Target, a helix-turn-helix domain-containing protein from Pseudomonadota, possibly one domain of it: MRPTTFECLLAHFAGTPMLPIEAVAKYLDIDKDTLISKIHRRKISFTYFRATDGQKGKKFVMVADLADHIDNCREKALEQMAKFPSFAATSEENNSKSE
Starting binder, an antibody Fv: VH: EVKLHQSGAELVNPGASVKISCKAPGYTNIYDDIEWVKQRPGHGLEWIGEINLGNGETNYNEKFKDKATFTADTSSNTAYMQLSSLTSDDSAVYYCAKNNMKYWGQGTTVTVSS VL: DIELTQSPSSMYASLGERVTITCKASQDIDDLLNWFQQKPGKSPKTLIYHSDKLADGVPSRFSGSGSGQDYSLIISSLEFEDMGIYYCLQAASLPSTFGGGTKLELK

In silico complex, binder last:
């Protein structure tokens, strides 16, 4: 039985249950301010929280939420592939034929 | 330095359509959005909407929902905006932008003749 | 939609003067506010992002401040090259919205 995405992320991040948002941005290869904007716009399925009061407090993301995001990205990629049949050459031939 | 390249100026008749291109350099990841902005002479900047270059997902400003249509070609890293049913109010400079508007295209002037 | 109200809509200022431009949002935007400069015939250029962070290559005389609904762009000592139109943008909610702009002219 292979480990879950969550278990792999915990191993990668030395068992810590939450991450600074900077670490999440680096892991996903996205500009930090773009990531924050996408979270506010509900364009990313996870969110951040602050350990202190105020707008300037450090932002954290739960590793479990990052894991769910990664799994969701995989599911969306599989859905996108289903729009283009697994035999892409066969699909292209059929489209050419209908011309 | 990241530079977005837009297609050239357009002079079009009322009621026609026009399609503007915006080519982004480099490789696209699933977080890359191209945003579109309108600027009329003497008016400010208006956000038209955005398209994700990786998966084609779009978000439109409601004001432009029936005016603009976004498409993307992931293989060429190019976004397109089609403007339909053109009127004089559509005469403007149109910009594309990337990375939360950190990088801007040079602008495309659209002029709708009388 | 989140409305951004910029003040003033236009102003005249002298070289060396301290200039303040304000942007008020209709709701809390959590510091997700950018400032742009646009010179005639040019694309907008980012000055400040995330309320108070200076973009690369932008002179240190530019600064940003604010929180919640109230934000400011400050030019500590106006230079000739600072003429143009300044816009704020909120990136907190769809649709993104711009302020109405502030035209800055030399006296």
């Amino acid at each position: 039985m292979r480990p879950t995405t969550f278990e792999c992320l915990l191993a990668h991040f030395a068992g810590t249950p939450m991450l600074p948002i900077e670490a999440v941005a680096k892991y996903l290869d996205i500009d930090k301010d773009t990531l924050i904007s996408k979270i506010h716009r509900r364009k990313i399925s996870f969110t951040y929280f602050r350990a202190t009061d105020g707008q300037k407090g450090k932002k954290f993301v739960m590793v479990a939420d990052l894991a769910d995001h990664i799994d969701n990205c995989r599911e969306k990629a599989l859905e996108q592939m289903a729009k283009f049949p697994s035999f892409a050459a066969t699909s292209e031939e059929n489209n050419s034929k209908s011309e | 330095e990241v530079k977005l390249h837009q297609s050239g100026a357009e002079l079009v008749n009322p009621g026609a359509s026009v399609k503007i291109s915006c080519k982004a350099p480099g490789y696209t990841n699933i977080y890359d959005d191209i945003e579109w902005v309108k600027q009329r002479p003497g008016h400010g900047l208006e956000w038209i909407g955005e398209i994700n270059l990786g998966n084609g997902e779009t978000n439109y400003n409601e004001k432009f929902k029936d005016k603009a249509t976004f498409t993307a070609d992931t293989s060429s890293n190019t976004a397109y905006m089609q403007l339909s049913s053109l009127t004089s109010d559509d005469s403007a400079v149109y910009y594309c932008a990337k990375n939360n508007m950190k990088y801007w295209g040079q602008g495309t002037t659209v002029t709708v003749s009388s | 939609d989140i409305e951004l109200t910029q003040s003033p809509s236009s102003m005249y200022a002298s070289l060396g003067e301290r200039v303040t431009i304000t942007c008020k949002a209709s709701q809390d935007i959590d510091d997700l506010l950018n400032w742009f400069q646009q010179k005639p015939g040019k694309s907008p250029k980012t000055l400040i992002y995330h309320s108070d962070k200076l973009a690369d290559g932008v002179p240190s005389r530019f600064s940003g401040s604010g929180s919640g609904q109230d934000y400011s762009l400050i030019i500590s000592s106006l230079e000739f090259e600072d003429m143009g139109i300044y816009y704020c943008l909120q990136a907190a909610s769809l649709p993104s919205t711009f302020g109405g702009g502030t035209k800055l002219e030399l006296k």

Binder residues carry the prefix H: (heavy chain) or L: (light chain); residues without a prefix belong to the target. Numbering is sequential along each chain, not an antibody scheme. Every structure and every binding outcome here is computed, and none has been measured.

The site centers on a helix carrying K32, D33, T34, I36, S37, K38, H40 and R41, with L28 and the loop D29, I30 and D31 just before it. Another loop adds K43, I44, Y48, R50, Q55 and K56, while H69 and C73 come from a further helix. The surface is rich in positive charge, with a small acidic patch at D29, D31 and D33 and greasy spots at L28, I30 and I44.

In the starting model, H:Y31 in CDR-H1 sits among L28, I30, K38 and I44, and bonds to H69. Acidic residues surround it: H:D33 pairs with K38 and K43, H:E50 with R41 and K43, L:D30 with R50, and L:D31 with K56. L:L32 rests on I36, S37 and H40.

## Trial 1: L:D30F with L:D31T

The substitutions are L:D30F and L:D31T, neighbors in CDR-L1. The pair is predicted to be tolerated, with no real change in binding, and the best design so far stays the starting one.

L:D30 begins with hydrogen bonds to H40 and Y48, a salt bridge to R50 and packing against H40. F30 keeps only the packing. L:D31 gives up its salt bridge with K56, and T31 has no steady contact. Elsewhere, L:K53 gains a salt bridge with D33, which may help to offset the lost charge pairs.

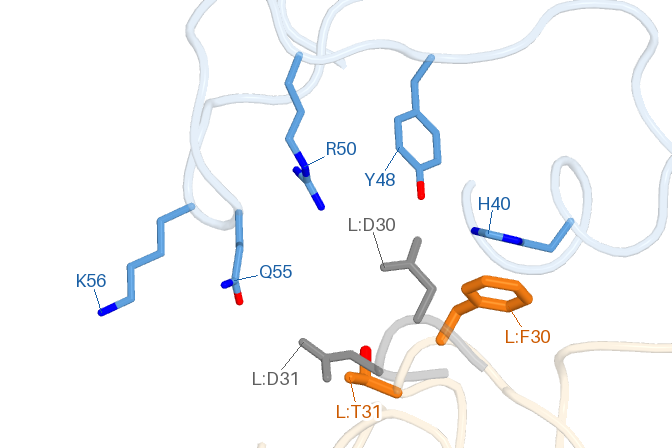
L:D30F and L:D31T in close-up, with the old side chains gray, the new ones orange and target residues H40, Y48, R50, Q55 and K56 blue. Here and below, any dashes link polar atoms that lie close in one sampled model; a bond that most other predictions lack is treated as absent in the text.

## Trial 2: H:Y31I with L:I29T

Here H:Y31I in CDR-H1 is combined with L:I29T in CDR-L1. Together they are predicted to impair binding, and neither is kept.

H:Y31 packs on L28, I30, K38 and I44, hydrogen-bonds to H69, and bonds to K38 through its backbone. L:I29 has no steady target contact. The variant's placement is too uncertain to read new contacts from it. Isoleucine is greasy enough for L28 and I30 but has no hydroxyl to bond with H69, a likely part of the cost.

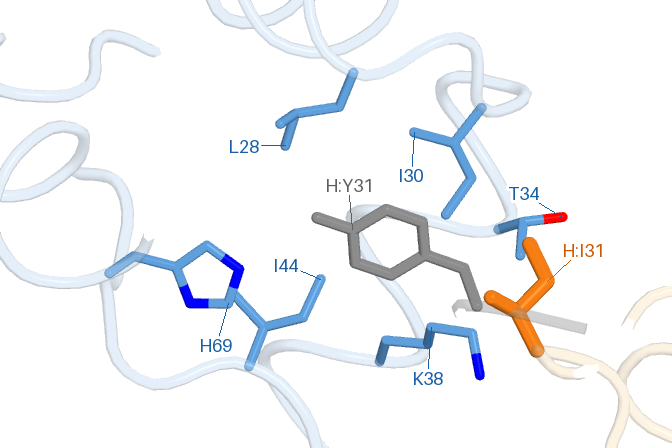
H:Y31I in close-up beside target residues L28, I30, T34, K38, I44 and H69.

## Trial 3: H:Y31I with L:D52E

H:Y31I returns, now with L:D52E in CDR-L2. The modelled interface deteriorates again, so the best design so far is unchanged.

L:D52 makes only a slight contact with K56, and glutamate preserves its negative charge. That makes the loss of the H:Y31 ring and hydroxyl the more plausible cause, though the pair is not separated. Once more the variant has no reliable pose, so its contacts stay unknown.

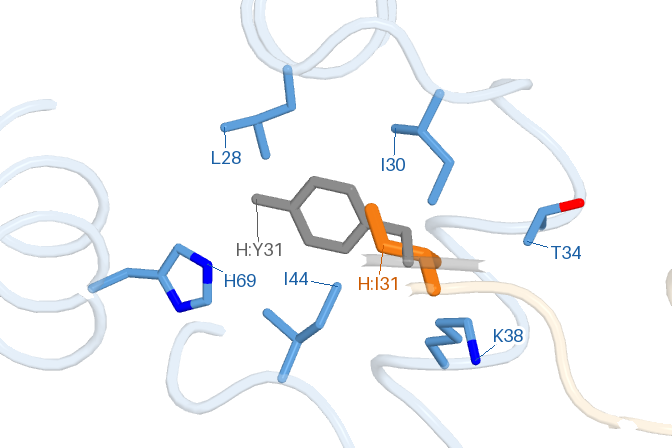
H:Y31I in close-up, drawn with target residues L28, I30, T34, K38, I44 and H69.

## Trial 4: L:D30E with L:S51T

The substitutions are L:D30E in CDR-L1 and L:S51T in CDR-L2. Binding is predicted to hold about level; the pair is tolerated but not carried forward.

E30 keeps the packing on H40 and the salt bridge with R50, while the hydrogen bonds to H40 and Y48 disappear. Position 51 touches nothing steadily before or after. Retaining the negative charge opposite R50 probably accounts for the small effect.

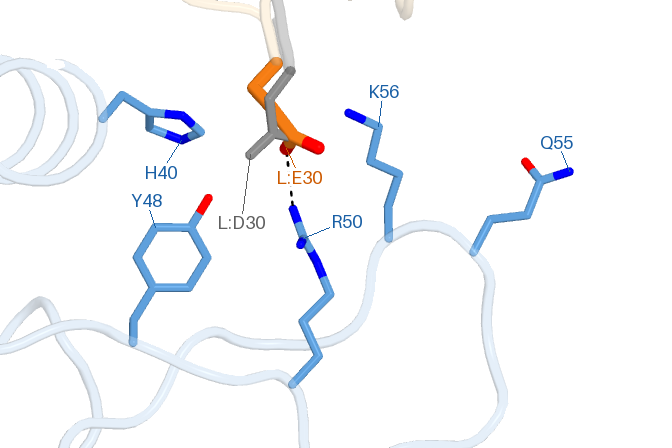
L:D30E in close-up, with target residues H40, Y48, R50, Q55 and K56.

## Trial 5: H:Y31N with L:D30V

This trial joins H:Y31N in CDR-H1 to L:D30V in CDR-L1. It is predicted to impair binding, and both substitutions are dropped.

Asparagine is polar but small, with no aromatic ring to fill the space among L28, I30 and I44. Valine cannot pair with R50, as L:D30 does. Either change could contribute, and without a dependable pose for the variant the two cannot be told apart.

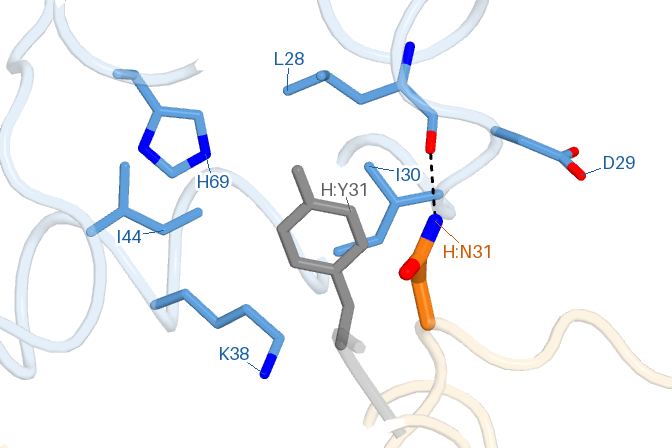
H:Y31N in close-up, with target residues L28, D29, I30, K38, I44 and H69.

## Trial 6: H:E35K with H:E57V

The heavy chain takes H:E35K in CDR-H1 and H:E57V in CDR-H2. The combination is predicted to be severely damaging, and the starting design remains the reference.

Both glutamates make only marginal contacts, H:E35 with R41 and H:E57 with K76. Each nevertheless places negative charge near a basic residue. Lysine at 35 would set like charge against R41, a probable source of repulsion, while valine at 57 simply removes charge. The variant's pose is not trustworthy enough to show more.

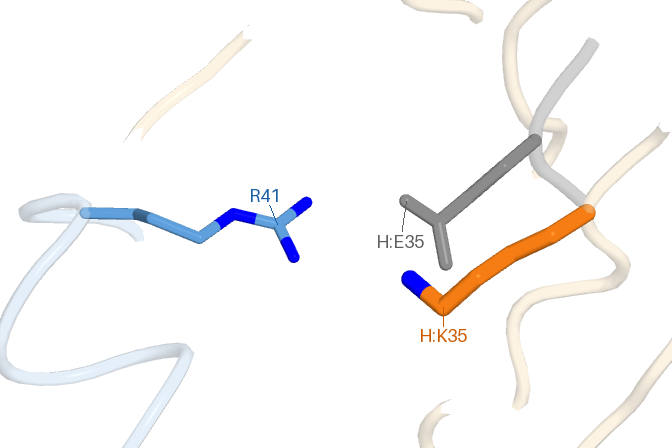
H:E35K in close-up, with target residue R41.

## Trial 7: H:G54Y with L:A92Q

H:G54Y in CDR-H2 is tried with L:A92Q in CDR-L3. The pair is predicted to be advantageous, and both substitutions enter the best design so far.

L:A92 only grazes H40 and R41; Q92 hydrogen-bonds to H40 and packs on it. Y54 gains just a slight touch on A77. Around them, the backbone of L:S93 picks up a hydrogen bond to R41, while H:E50 loses its salt bridge with R41 and L:D30 its hydrogen bond to H40. The longer, polar glutamine is the clearer gain in the contacts, but the benefit belongs to the pair.

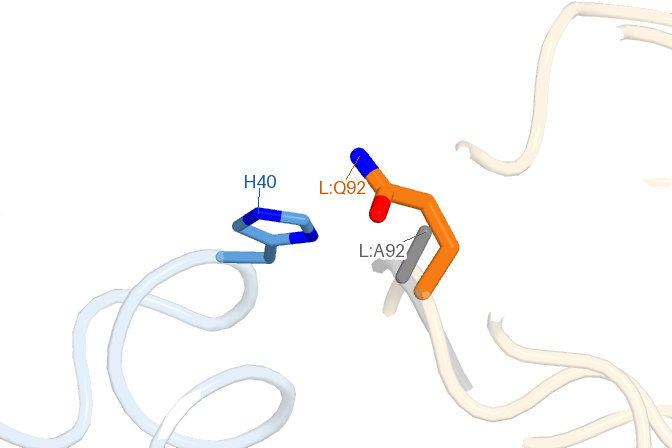
L:A92Q in close-up, with target residue H40.

## Trial 8: H:D33K with L:A91V

The substitutions are H:D33K in CDR-H1 and L:A91V in CDR-L3. They are predicted to be highly damaging together, and the design from trial 7 stands.

H:D33 forms salt bridges with K38 and K43. Lysine reverses the charge, so attraction would likely become repulsion. L:A91 bonds to S37 and R41 through its backbone; valine adds bulk there, with an effect that cannot be judged because the variant's placement is unreliable.

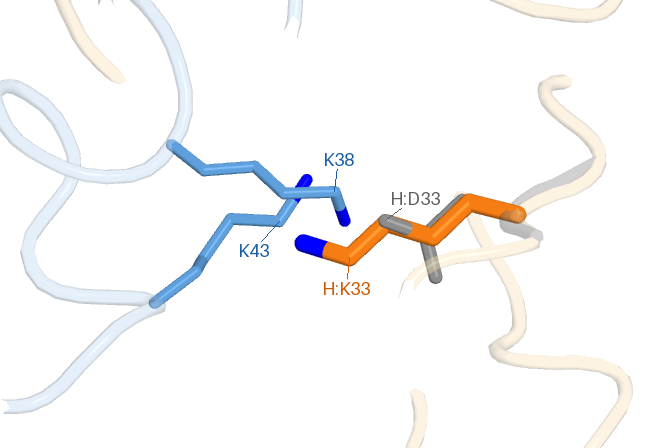
H:D33K, with the variant laid onto the earlier design's pose, beside target residues K38 and K43.

## Trial 9: H:N29S with L:D31G

H:N29S in CDR-H1 comes with L:D31G in CDR-L1. The modelled interface deteriorates, and neither substitution is retained.

The side chain of H:N29 hydrogen-bonds to the backbone of D29, and the shorter serine has no steady contact. L:D31 loses its salt bridge with K56, since glycine has no charged side chain. H:E35 and H:E50 both gain salt bridges with R41, and L:K53 gains one with D33, yet these do not rescue the prediction. The backbone bond from L:S93 to R41 is also lost.

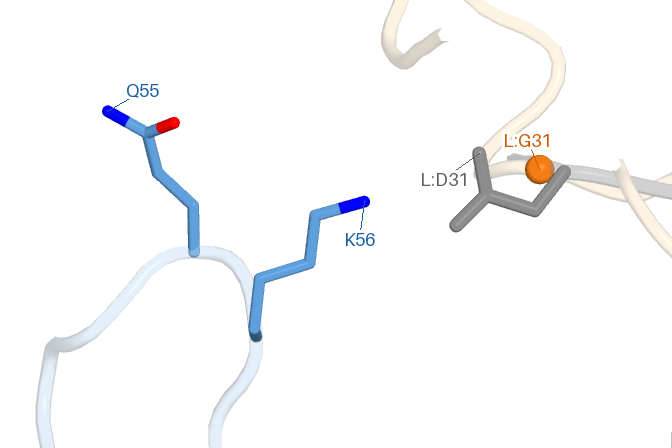
L:D31G in close-up, with target residues Q55 and K56.

## Trial 10: L:Y49V with L:S93A

The light chain receives L:Y49V, in the framework beside CDR-L2, and L:S93A in CDR-L3. This pair is predicted to improve binding, and both join the best design so far.

L:Y49 packs on D33, whereas V49 scarcely reaches it. L:K53 now forms a salt bridge with D33, and this opposite-charge pairing may compensate. At 93 the hydrogen bond to R41 comes from the backbone, so it survives the loss of the serine hydroxyl. The contacts do not show which substitution helps.

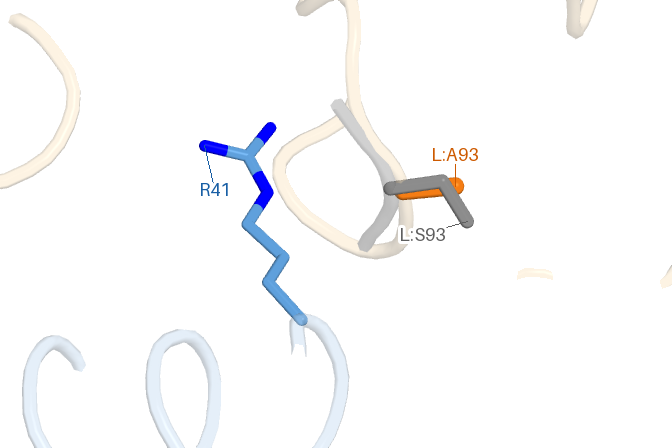
L:S93A in close-up, with target residue R41.

## Trial 11: H:Y31L with L:S96D

H:Y31L in CDR-H1 is paired with L:S96D in CDR-L3. Binding is predicted to suffer badly, and the design from trial 10 is kept.

Leucine is greasy but has neither the ring nor the hydroxyl with which H:Y31 meets H69. L:S96 hydrogen-bonds to R41. Aspartate should suit that positive charge on paper, so the contacts give no reason to blame it, but nor do they clear it: the variant has no dependable pose.

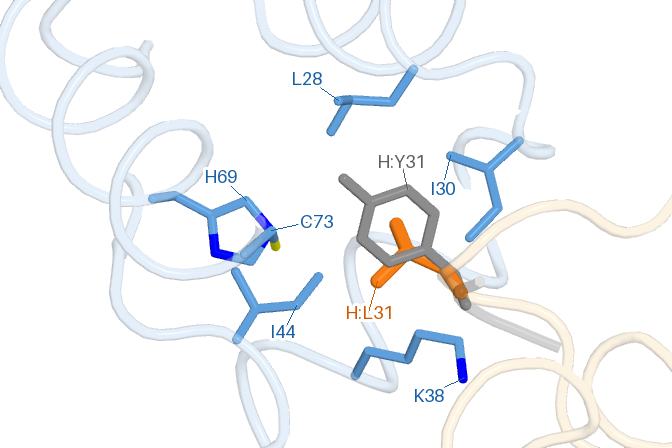
H:Y31L in close-up, with target residues L28, I30, K38, I44, H69 and C73.

## Trial 12: H:N99S with H:M101V

Both substitutions, H:N99S and H:M101V, fall in CDR-H3. They are predicted to be advantageous, and both are carried forward.

Neither does much directly: position 99 brushes D31 and T34 before and after, and position 101 has no steady contact either way. The change appears next door, where H:K102 now packs on D31 and D33 and forms a salt bridge with D33. That positive charge suits the acidic patch and may explain the gain, although L:K53 gives up its own salt bridge with D33.

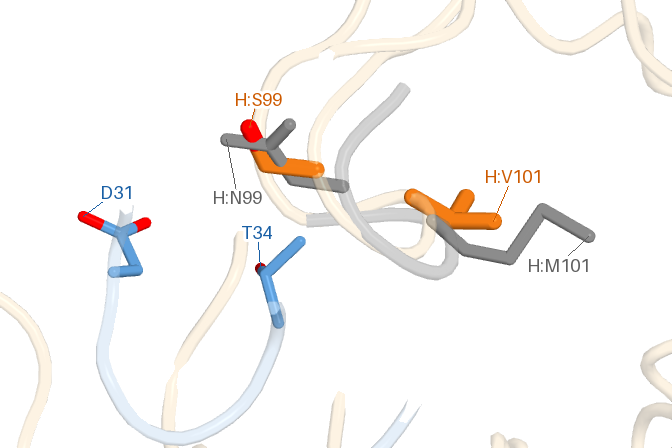
H:N99S and H:M101V in close-up, with target residues D31 and T34.

## Trial 13: H:D33S with L:D28H

H:D33S in CDR-H1 is tested with L:D28H in CDR-L1. The pair is predicted to be strongly damaging, so the design from trial 12 stays in place.

S33 has no charge to pair with K38 and K43, and keeps only a faint contact with K38. H:E50 loses its salt bridge with K43 as well, and H:K102 no longer packs on D31 and D33. New hydrogen bonds from H:N59 to K43 and from H:N100 to the backbone of D33 do not make up for this. H28 keeps the bond to Q55, so the lost negative charge at H:33 is the likelier problem.

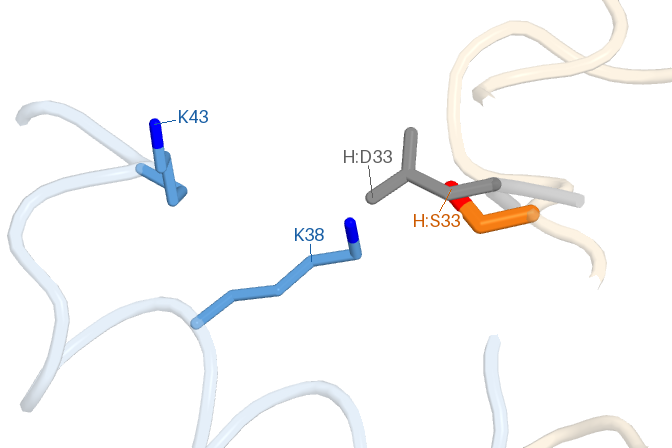
H:D33S in close-up, with target residues K38 and K43.

## Trial 14: H:Y31F with L:S96Y

The substitutions are H:Y31F in CDR-H1 and L:S96Y in CDR-L3. Together they are predicted to be very damaging, and neither is adopted.

Phenylalanine keeps the aromatic ring but lacks the hydroxyl, so the side-chain bond to H69 cannot form. Tyrosine at L:96 is far larger than the serine that bonds to R41, and crowding is possible. With the pose unresolved, the blame cannot be divided.

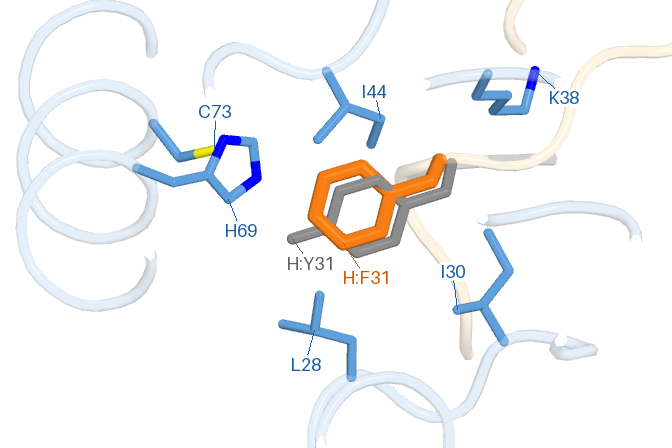
H:Y31F in close-up, with target residues L28, I30, K38, I44, H69 and C73.

## Trial 15: L:D30Q with L:Q92V

L:D30Q in CDR-L1 is combined with L:Q92V in CDR-L3. The pair is predicted to impair binding, and the best design so far is unchanged.

Both new side chains still pack on H40. Q30, being uncharged, loses the salt bridge with R50, and V92 cannot keep the hydrogen bond to H40. H:N100 gains a bond to the backbone of D33, which is not enough. Losing both polar links at once is a reasonable explanation.

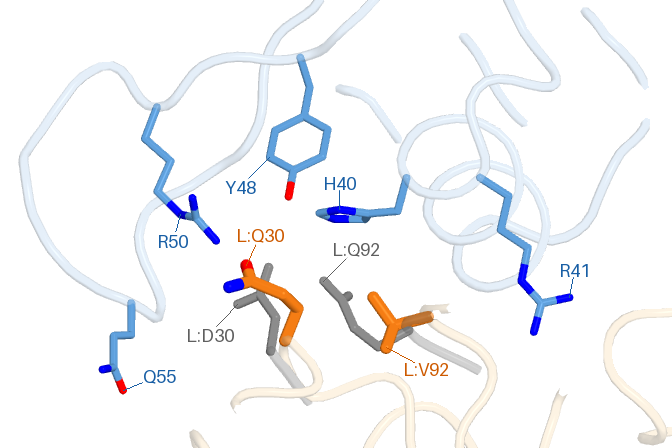
L:D30Q and L:Q92V in close-up, with target residues H40, R41, Y48, R50 and Q55.

## The final design

The overall best is the design from trial 12, carrying H:G54Y, H:N99S, H:M101V, L:Y49V, L:A92Q and L:S93A. It is predicted to bind far better than the start, though its modelled interface earns only moderate confidence.

Final binder: VH: EVKLHQSGAELVNPGASVKISCKAPGYTNIYDDIEWVKQRPGHGLEWIGEINLYNGETNYNEKFKDKATFTADTSSNTAYMQLSSLTSDDSAVYYCAKSNVKYWGQGTTVTVSS VL: DIELTQSPSSMYASLGERVTITCKASQDIDDLLNWFQQKPGKSPKTLIVHSDKLADGVPSRFSGSGSGQDYSLIISSLEFEDMGIYYCLQAQALPSTFGGGTKLELK

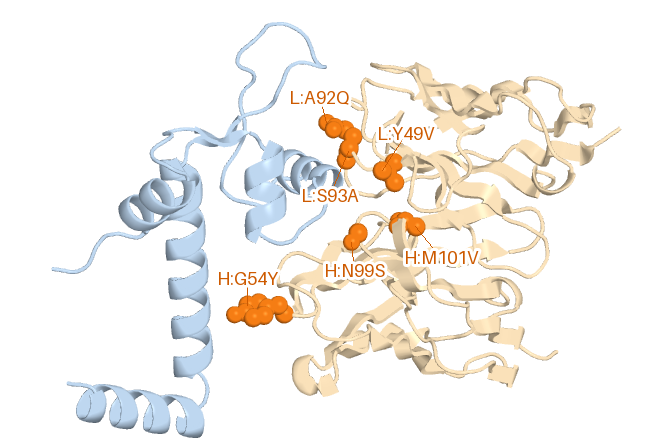
The whole final complex, with the target pale blue, the binder pale orange and the side chains that differ from the start shown as orange spheres.

## What this target wants from a binder

The predictions favor a tyrosine at H:31, among L28, I30, K38, I44 and H69. Isoleucine, leucine, asparagine and phenylalanine all appear in weaker predicted designs, always with a partner substitution, so the case is consistent but not isolated.

They also favor negative charge facing the basic residues. H:D33, opposite K38 and K43, looks most important: lysine and serine there both accompany large predicted losses. Positive charge is best avoided here and, more tentatively, at H:35 near R41. L:30 is more forgiving. Glutamate and even phenylalanine are tolerated in their pairs, while valine and glutamine occur in pairs that lose. L:D31 is similarly unsettled, with threonine tolerated and glycine in a losing pair.

Around D31 and D33 the preference reverses, and a lysine such as H:K102 fits. Near H40, a side chain that both packs and hydrogen-bonds, such as L:Q92, looks useful. L:S96, bonded to R41, is best left alone until it is tested by itself. At L:93 a backbone bond reaches R41, so a small alanine can serve.